Mutations in a minibinder against pyruvate formate-lyase-activating enzyme

The target is bacterial pyruvate formate-lyase-activating enzyme: MTIGRIHSEESFGTLDGPGVRYVVFLQGCPNRCIYCHNPDTWDPNGGKTASVDELMSRIISCRNFIKNGGVTLSGGEPLMQKEFVREVLAACRKENLHTALDISGAVPLDSCREILDDADLILLDIKGVDSDSAGVLAGNPGCFANAMAILDYCEQNNKAVWIRHVLLKDLTCTEKNLQQLAGLLKPYNCIEKVELLAFHTMGFFKWEALKMTNPLAGADSVSAEEKARAEKIFAGAFQK

The starting binder, and first template, is: MLRLEDVRRNTFGVKVGTVFVFTYYDGTDVDMTVTEVLMQDDDGYKKLRIKPSDSDEEYEMSAQNRER

Predicted starting complex, target first:
């Protein structure tokens, strides 16, 4: 019986994949993103334990809401718990529930290829536009190359992908960054959607609770107007 | 009458007692009542507790302003 560690669950999620979804935020993350809203997911020994059967019982109880959407496995980095994730994906398949896997390249392709095959949709967070910017944004310069390898694999295997990219004022909201991102993504037919996610300060209280200094302390949230401008710049470059 | 998509488009007016319509996969409608605002920020993010009109159960929902 495989046991997982879960940070939190959202039974009526509207932000993490198509439709209304049951979203499971798994504990553990090797990234140290400067914009992390849930730094309490970093510790692999945190969270609450659950068996696959216990989690599936809760998911199935929400079937009426989520049948047109599905289940999203997210968290910190869900691929830190590969065995649990794979068993949950298999259980969801038996229940005819769509699955999405929300990942970032924190785990290299060679160690997760089969799990990518098992999910219906990959939500892929692209941290930065090269290894240097991934180092600044996520504390993990290797996650950029890993994410791009995952995207190449998805393209070769016709795996559906939604791209996620966090917008930060004066860093990723720049026209240069958005144009570079568009250029990187343009060759891929497997990308069904690109979501530019505005940074907001909601998670700052969790950094304080962990007695940690937030690198973005004092930084402004990205406004709706700034997000709309960034989306226009990106769309212009991406659709060419 | 608000629908789920209206709540997803503009969350700033969403509060305890707000009702929106959700359509199940079989096409039937249910009213969802916001029973608690668990978290919110100045940028339109809200974490909500909601209750469907056809159930005694409550559920957690996240929403963010979208221009769609």
């Amino acid at each position: 019986m495989t046991i997982g560690r879960i940070h939190s669950e959202e039974s009526f999620g509207t932000l993490d994949g198509p439709g209304v979804r049951y979203v499971v935020f798994l504990q553990g993350c090797p990234n140290r993103c400067i914009y992390c809203h849930n730094p309490d997911t970093w510790d692999p020994n945190g969270g609450k334990t659950a068996s696959v059967d216990e989690l599936m019982s809760r998911i199935i109880s929400c079937r009426n809401f989520i049948k047109n959407g599905g289940v999203t496995l997210s968290g910190g980095e869900p691929l830190m718990q590969k065995e649990f994730v794979r068993e949950v994906l298999a259980a969801c398949r038996k229940e005819n529930l769509h699955t999405a896997l929300d990942i970032s390249g924190a785990v290299p392709l060679d160690s997760c290829r089969e799990i990518l095959d098992d999910a219906d949709l990959i939500l892929l967070d692209i941290k930065g536009v090269d290894s240097d910017s991934a180092g600044v944004l996520a504390g993990n310069p290797g996650c950029f190359a890993n994410a791009m390898a995952i995207l190449d694999y998805c393209e070769q295997n016709n795996k559906a992908v939604w791209i996620r990219h966090v917008l930060l004022k004066d860093l990723t909201c720049t026209e240069k960054n958005l144009q570079q991102l568009a250029g990187l993504l343009k060759p891929y037919n497997c990308i069904e959607k690109v979501e530019l996610l505005a940074f907001h300060t909601m998670g700052f209280f969790k950094w304080e609770a962990l007695k940690m200094t937030n690198p973005l302390a004092g930084a402004d949230s990205v406004s709706a107007e700034e997000k709309a401008r960034a989306e226009k710049i990106f769309a212009g470059a991406f659709q060419k | 009458m608000l629908r789920l998509e209206d709540v997803r488009r503009n969350t700033f007016g969403v509060k305890v007692g707000t009702v929106f319509v959700f359509t199940y996969y079989d096409g039937t409608d249910v009213d969802m009542t916001v029973t608690e605002v668990l978290m919110q920020d100045d940028d339109g993010y809200k974490k909500l507790r909601i209750k469907p009109s056809d159930s005694d159960e409550e559920y957690e929902m996240s929403a963010q302003n979208r221009e769609r």

All structures and outcomes here are computational predictions about the interface, not measurements.

1. What is the likely effect of E60->R + R66->Y? Prediction: likely no real change in binding. On the binder's fourth strand, R60 keeps the backbone hydrogen bond to target F12 and adds packing against target E10. In the following loop, Y66 gives up a salt bridge to target E195 but also escapes the like charge of target K193. These changes may offset one another, and the template stays.

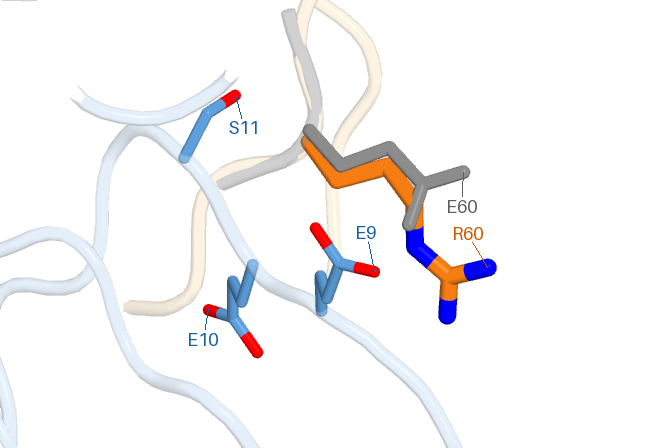
E60->R beside target E9, E10 and S11, with the old side chain gray, the new one orange and target residues blue. Throughout, dashed lines are the polar contacts of just the one model drawn; only those that persist from model to model count as bonds in the text.

2. Does D41->S + D43->N weaken or strengthen binding? Prediction: it strengthens binding. Binder loop residue D43 only grazes target H200, whereas N43 hydrogen-bonds to the backbone of target F199 and V222 and rests against S221 through S223. On the second strand, S41 trades a hydrogen bond with target H200 for packing against M202. An amide can donate hydrogen bonds that aspartate cannot, which may help, though neither mutation is tested alone. Both enter the template.

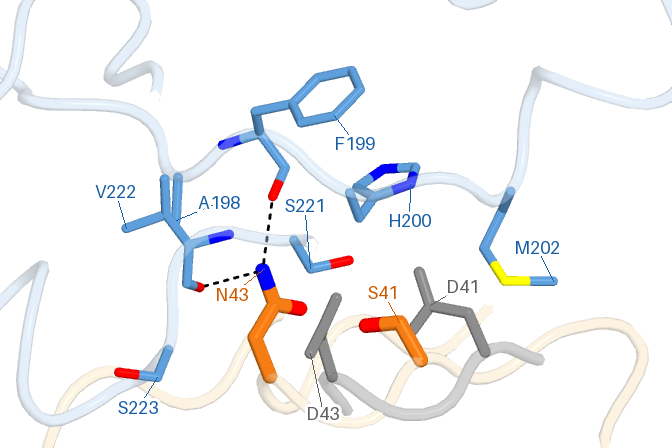
D41->S + D43->N with target F199, H200, M202 and S221 through S223.

3. Is binding impaired by K47->H? Prediction: no, it is preserved. Neither side chain at this third-strand position makes lasting contact with the target, which probably explains the tolerance despite small contact changes elsewhere. The template keeps K47.

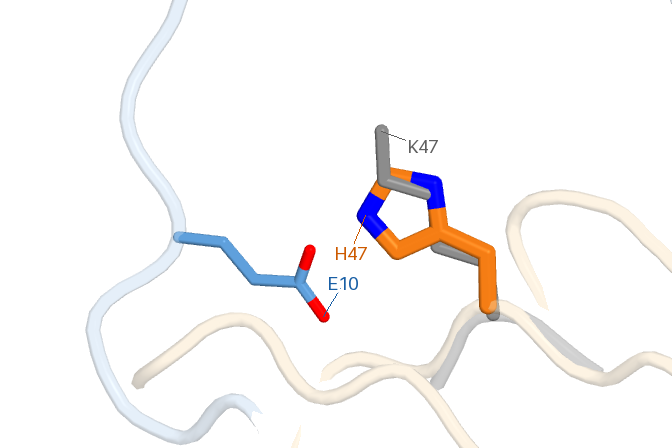
K47->H shown with target E10.

4. Will the target be bound less tightly after M32->D? Prediction: yes, far less tightly. M32, on the binder's second strand, lies against target F12 and F65. The mutant cannot be placed reliably on the target, so its contacts are unknown, but a short, charged side chain is presumably a poor partner for two aromatic rings. M32 stays.

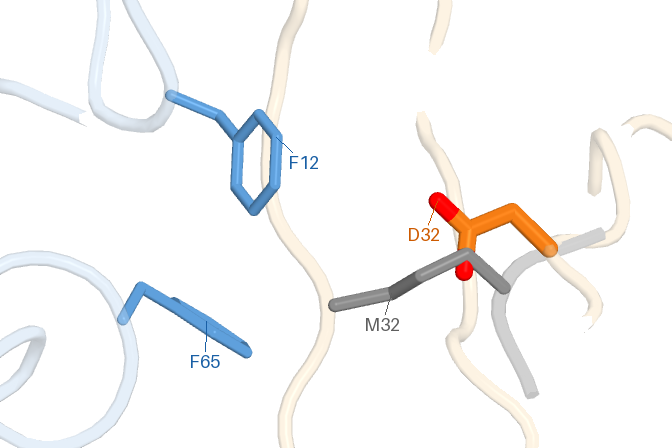
M32->D with target F12 and F65.

5. What is the call on E60->H + M61->I: keep, cut or indifferent? Prediction: cut; binding worsens greatly. On the fourth strand, H60 retains the backbone hydrogen bond to target F12, and I61 meets target F12 and T14 as methionine does. The contacts do not explain the loss.

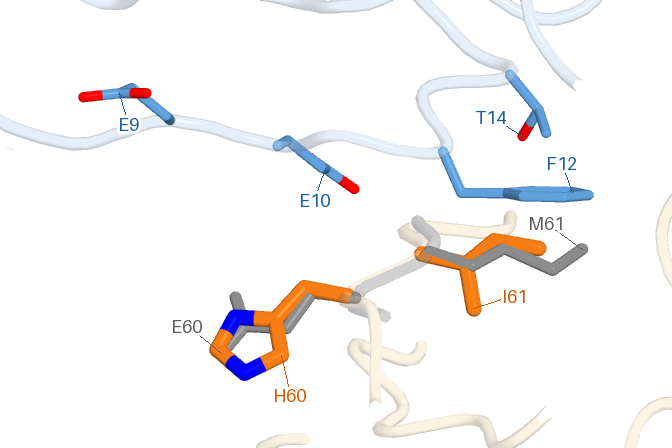
E60->H + M61->I with target E9, E10, F12 and T14.

6. Which word fits the binding of the S41->M + D42->H design, stronger or weaker? Prediction: weaker, by a wide margin. M41 spreads across target H200, T201 and M202, while H42 loses a faint touch on target S221. Binder M39 also leaves target F205, and binder N43 loses its hold on target S221 and V222. The bulkier pair may dislodge this loop, and neither mutation is kept.

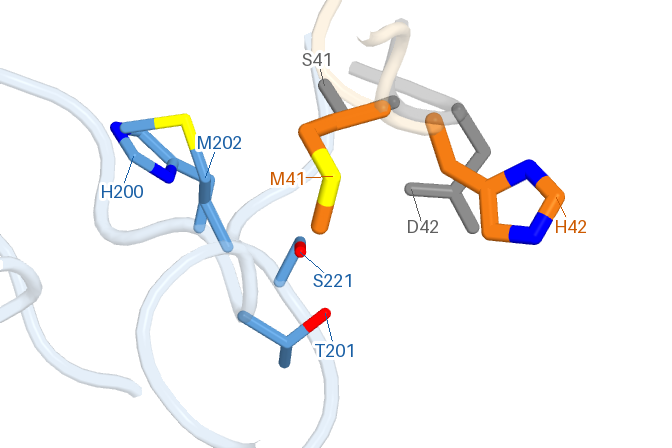
S41->M + D42->H with target H200, T201, M202 and S221.

7. What is the likely effect of Y59->N + A63->M? Prediction: likely a large loss in binding. On the fourth strand, Y59 covers target C62 and F65; N59 keeps F65 and hydrogen-bonds to the backbone of target S61. Position 63 stays marginal, while binder S41 and M61 lose their packing against target M202 and T14, respectively. A small amide may not replace the ring's surface, though either mutation could be responsible. The template stands.

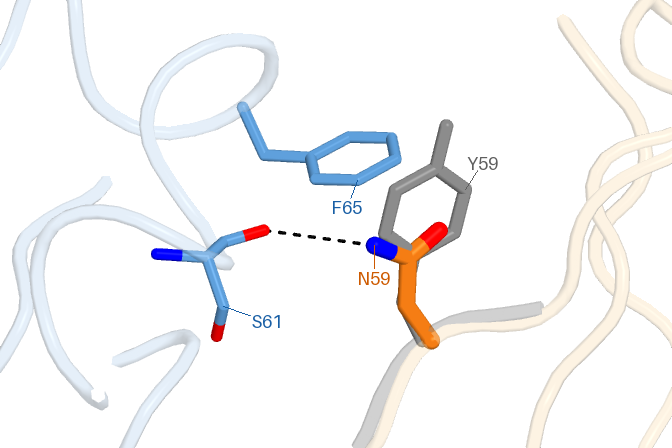
Y59->N with target S61 and F65, the old binder overlaid on the new pose.

8. Does Y45->E + A63->L weaken or strengthen binding? Prediction: it weakens binding sharply. Third-strand Y45 spans target L15, H200 and M202, but E45 reaches only M202, and L63 merely brushes L15. The binder shifts, and its L4 comes off target F12. A carboxylate plausibly suits this largely nonpolar patch less than a ring does, although the added bulk at 63 may also matter. Both are dropped.

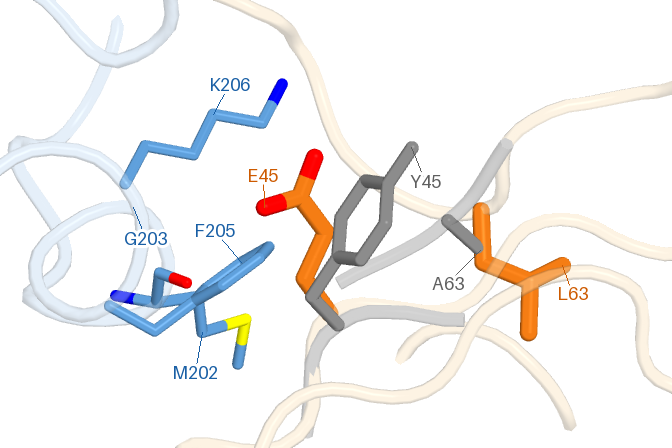
Y45->E + A63->L with target M202, G203, F205 and K206, the old binder overlaid on the new pose.

9. Is binding impaired by A63->Y + Q64->M? Prediction: yes, severely. Both fourth-strand positions only skim the target, before and after. The losses lie elsewhere: binder E60's backbone bond to target F12, binder S62's packing against target L15, and binder Y25's against target N68. Extra bulk may unseat the strand. The template is unchanged.

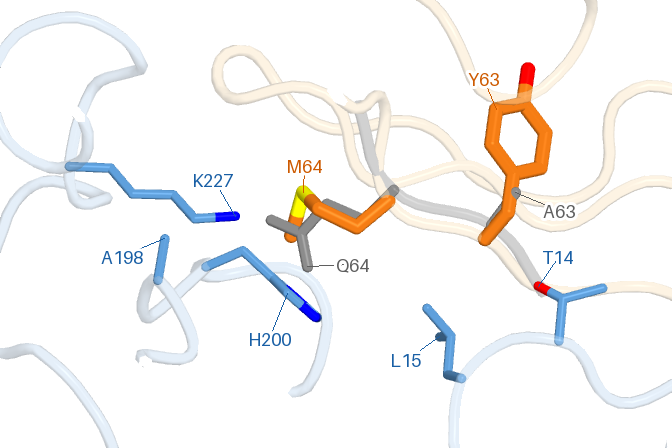
A63->Y + Q64->M with target T14, L15, A198, H200 and K227.

10. Will the target be bound less tightly after R8->L + E60->M? Prediction: no, more tightly. In the binder's helix, L8 still rests on target T14, without arginine's hydrogen bond. M60 keeps the backbone bond to target F12, adds bonds to S11 and leans on E10, while binder F20 gains target F12 and binder R66 bonds to the backbone of target T14. Removing a negative charge near target E10 may help the strand settle, but the two effects cannot be separated. Both mutations join the template.

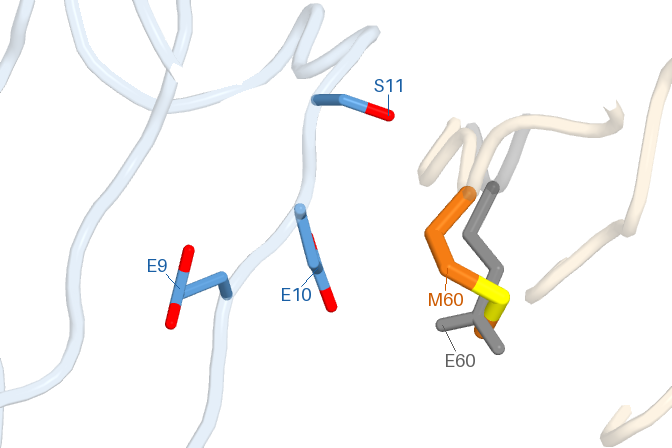
E60->M with target E9, E10 and S11.

11. What is the call on I50->T + Y59->Q: keep, cut or indifferent? Prediction: cut; binding is far worse. In the template, third-strand I50 touches target F12, and Y59 lies against target S11, C62 and F65. No dependable arrangement emerges for the mutant complex. Smaller, more polar side chains probably cover the two target phenylalanines poorly.

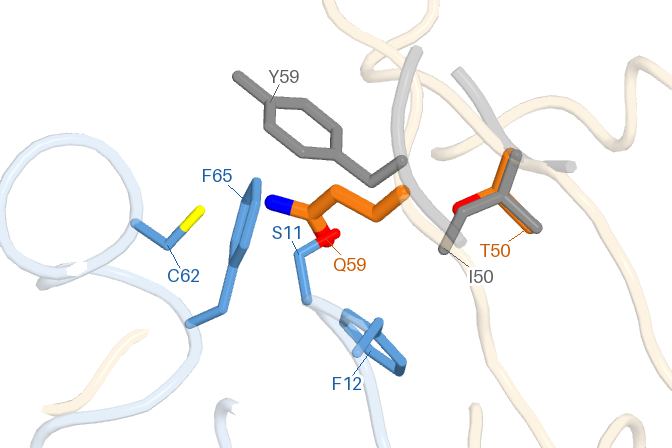
I50->T + Y59->Q with target S11, F12, C62 and F65, the variant overlaid on the template's pose.

12. Which word fits the binding of the R66->K design, stronger or weaker? Prediction: neither; it is about equal. Lysine loses arginine's hydrogen bond to the backbone of target T14 and finds no stable replacement, suggesting that this loop contact contributes little. R66 remains.

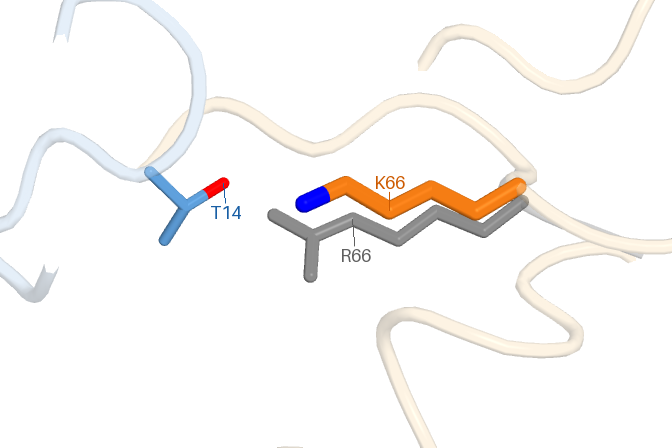
R66->K with target T14.

13. What is the likely effect of F22->I? Prediction: likely no real change in binding. First-strand F22 reaches target F12, V20 and F65, whereas I22 reaches only F12. Binder F20 and M32 also lose contact with target F12. A smaller hydrophobic residue appears sufficient here, but the template retains F22.

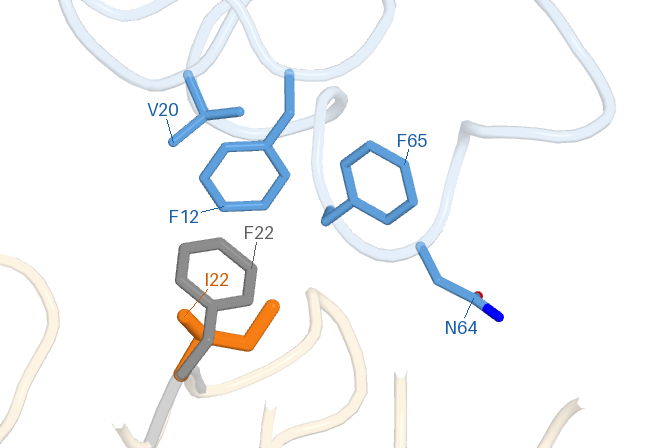
F22->I with target F12, V20, N64 and F65.

14. Does L4->Y + N43->F weaken or strengthen binding? Prediction: it weakens binding greatly. In the helix, Y4 extends beyond target F12 to T14 and V20. F43 lies along target S221 through S223, but its ring cannot make asparagine's hydrogen bonds. Binder F20 also leaves target F12, and binder S41 and Y45 leave target H200. The new packing seems not to repay these losses, and neither mutation is retained.

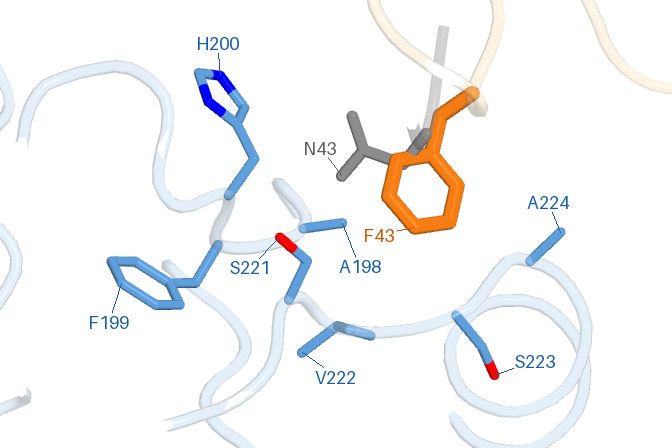
N43->F with target F199, H200 and S221 through A224.

15. Is binding impaired by F20->E + S62->E? Prediction: yes, heavily. In the template, first-strand F20 meets target F12, while fourth-strand S62 hydrogen-bonds to target E10 and T14 and touches L15. The mutant's placement is too uncertain to assign contacts. Charge beside target F12 and repulsion from target E10 are both plausible causes. The template holds.

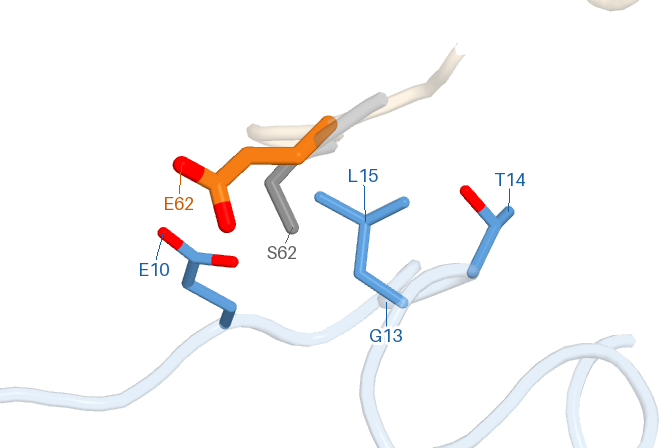
S62->E with target E10, G13, T14 and L15.

16. Will the target be bound less tightly after N43->W? Prediction: yes, less tightly. Tryptophan rests against target H200 and S221 but forfeits the hydrogen bonds to the backbone of target F199 and V222. Binder S41 and Y45 again lose target H200. This lone mutation suggests that the loop is better served by a compact amide than by a large ring, and N43 stays.

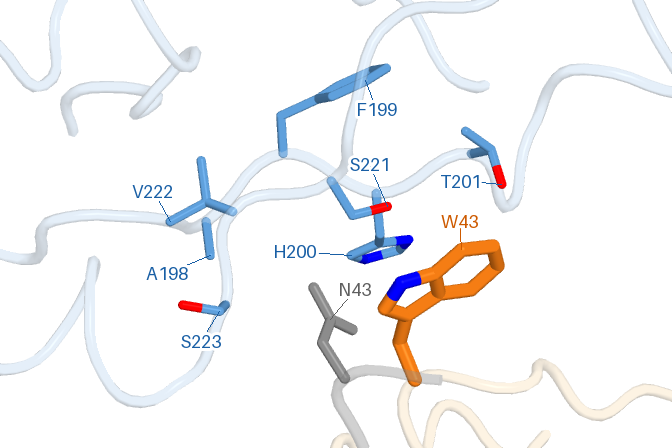
N43->W with target F199, H200, S221 and V222.

17. What is the call on Y24->R: keep, cut or indifferent? Prediction: keep; binding improves. On the first strand, R24 lies against target N64 and F65, as tyrosine does. The gains come in the adjoining binder loop, where Y25 and D26 add hydrogen bonds from their backbones to target N64, and Y25 also packs against it. The more flexible arginine may let that loop approach while preserving the packing.

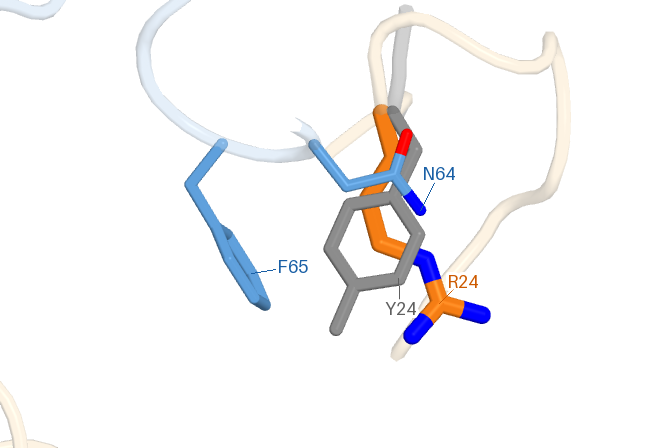
Y24->R with target N64 and F65.

The best design overall carries R8->L + Y24->R + D41->S + D43->N + E60->M and is predicted to bind far better than the start: MLRLEDVLRNTFGVKVGTVFVFTRYDGTDVDMTVTEVLMQSDNGYKKLRIKPSDSDEEYMMSAQNRER

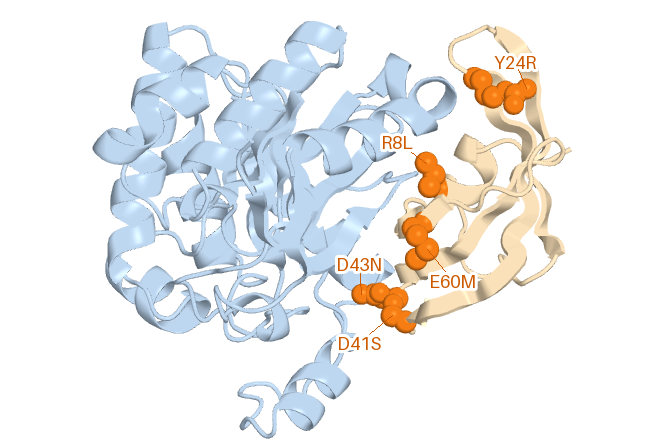
The final complex, with the target pale blue, the binder pale orange and side chains that differ from the start as orange spheres.

The predictions favor a binder that covers target F12 and F65 with nonpolar side chains. Binder L4, F20, I50 and M61 meet target F12; binder V30, M32, P52 and Y59 meet target F65; and binder F22 spans both, though isoleucine is tolerated there. Binder Y45 supplies a ring against target L15, H200 and M202.

Around this core, the predictions favor hydrogen bonds involving backbone atoms. The binder's fourth strand pairs with target S11 and F12, with an uncharged M60 and a small S62 near target E10. Binder N43, accompanied by a small S41, bonds to the backbone of target F199 and V222, and arginine at binder position 24 brings added loop bonds to target N64. Binder positions 47 and 66 tolerate the substitutions tried.

The predictions disfavor aspartate at binder position 32 and a large ring at 43. Less certainly, because the mutations come in pairs, they also disfavor acids at 20, 45 and 62, smaller polar residues at 50 and 59, added bulk at 41, 42 and 63, and H60 combined with I61.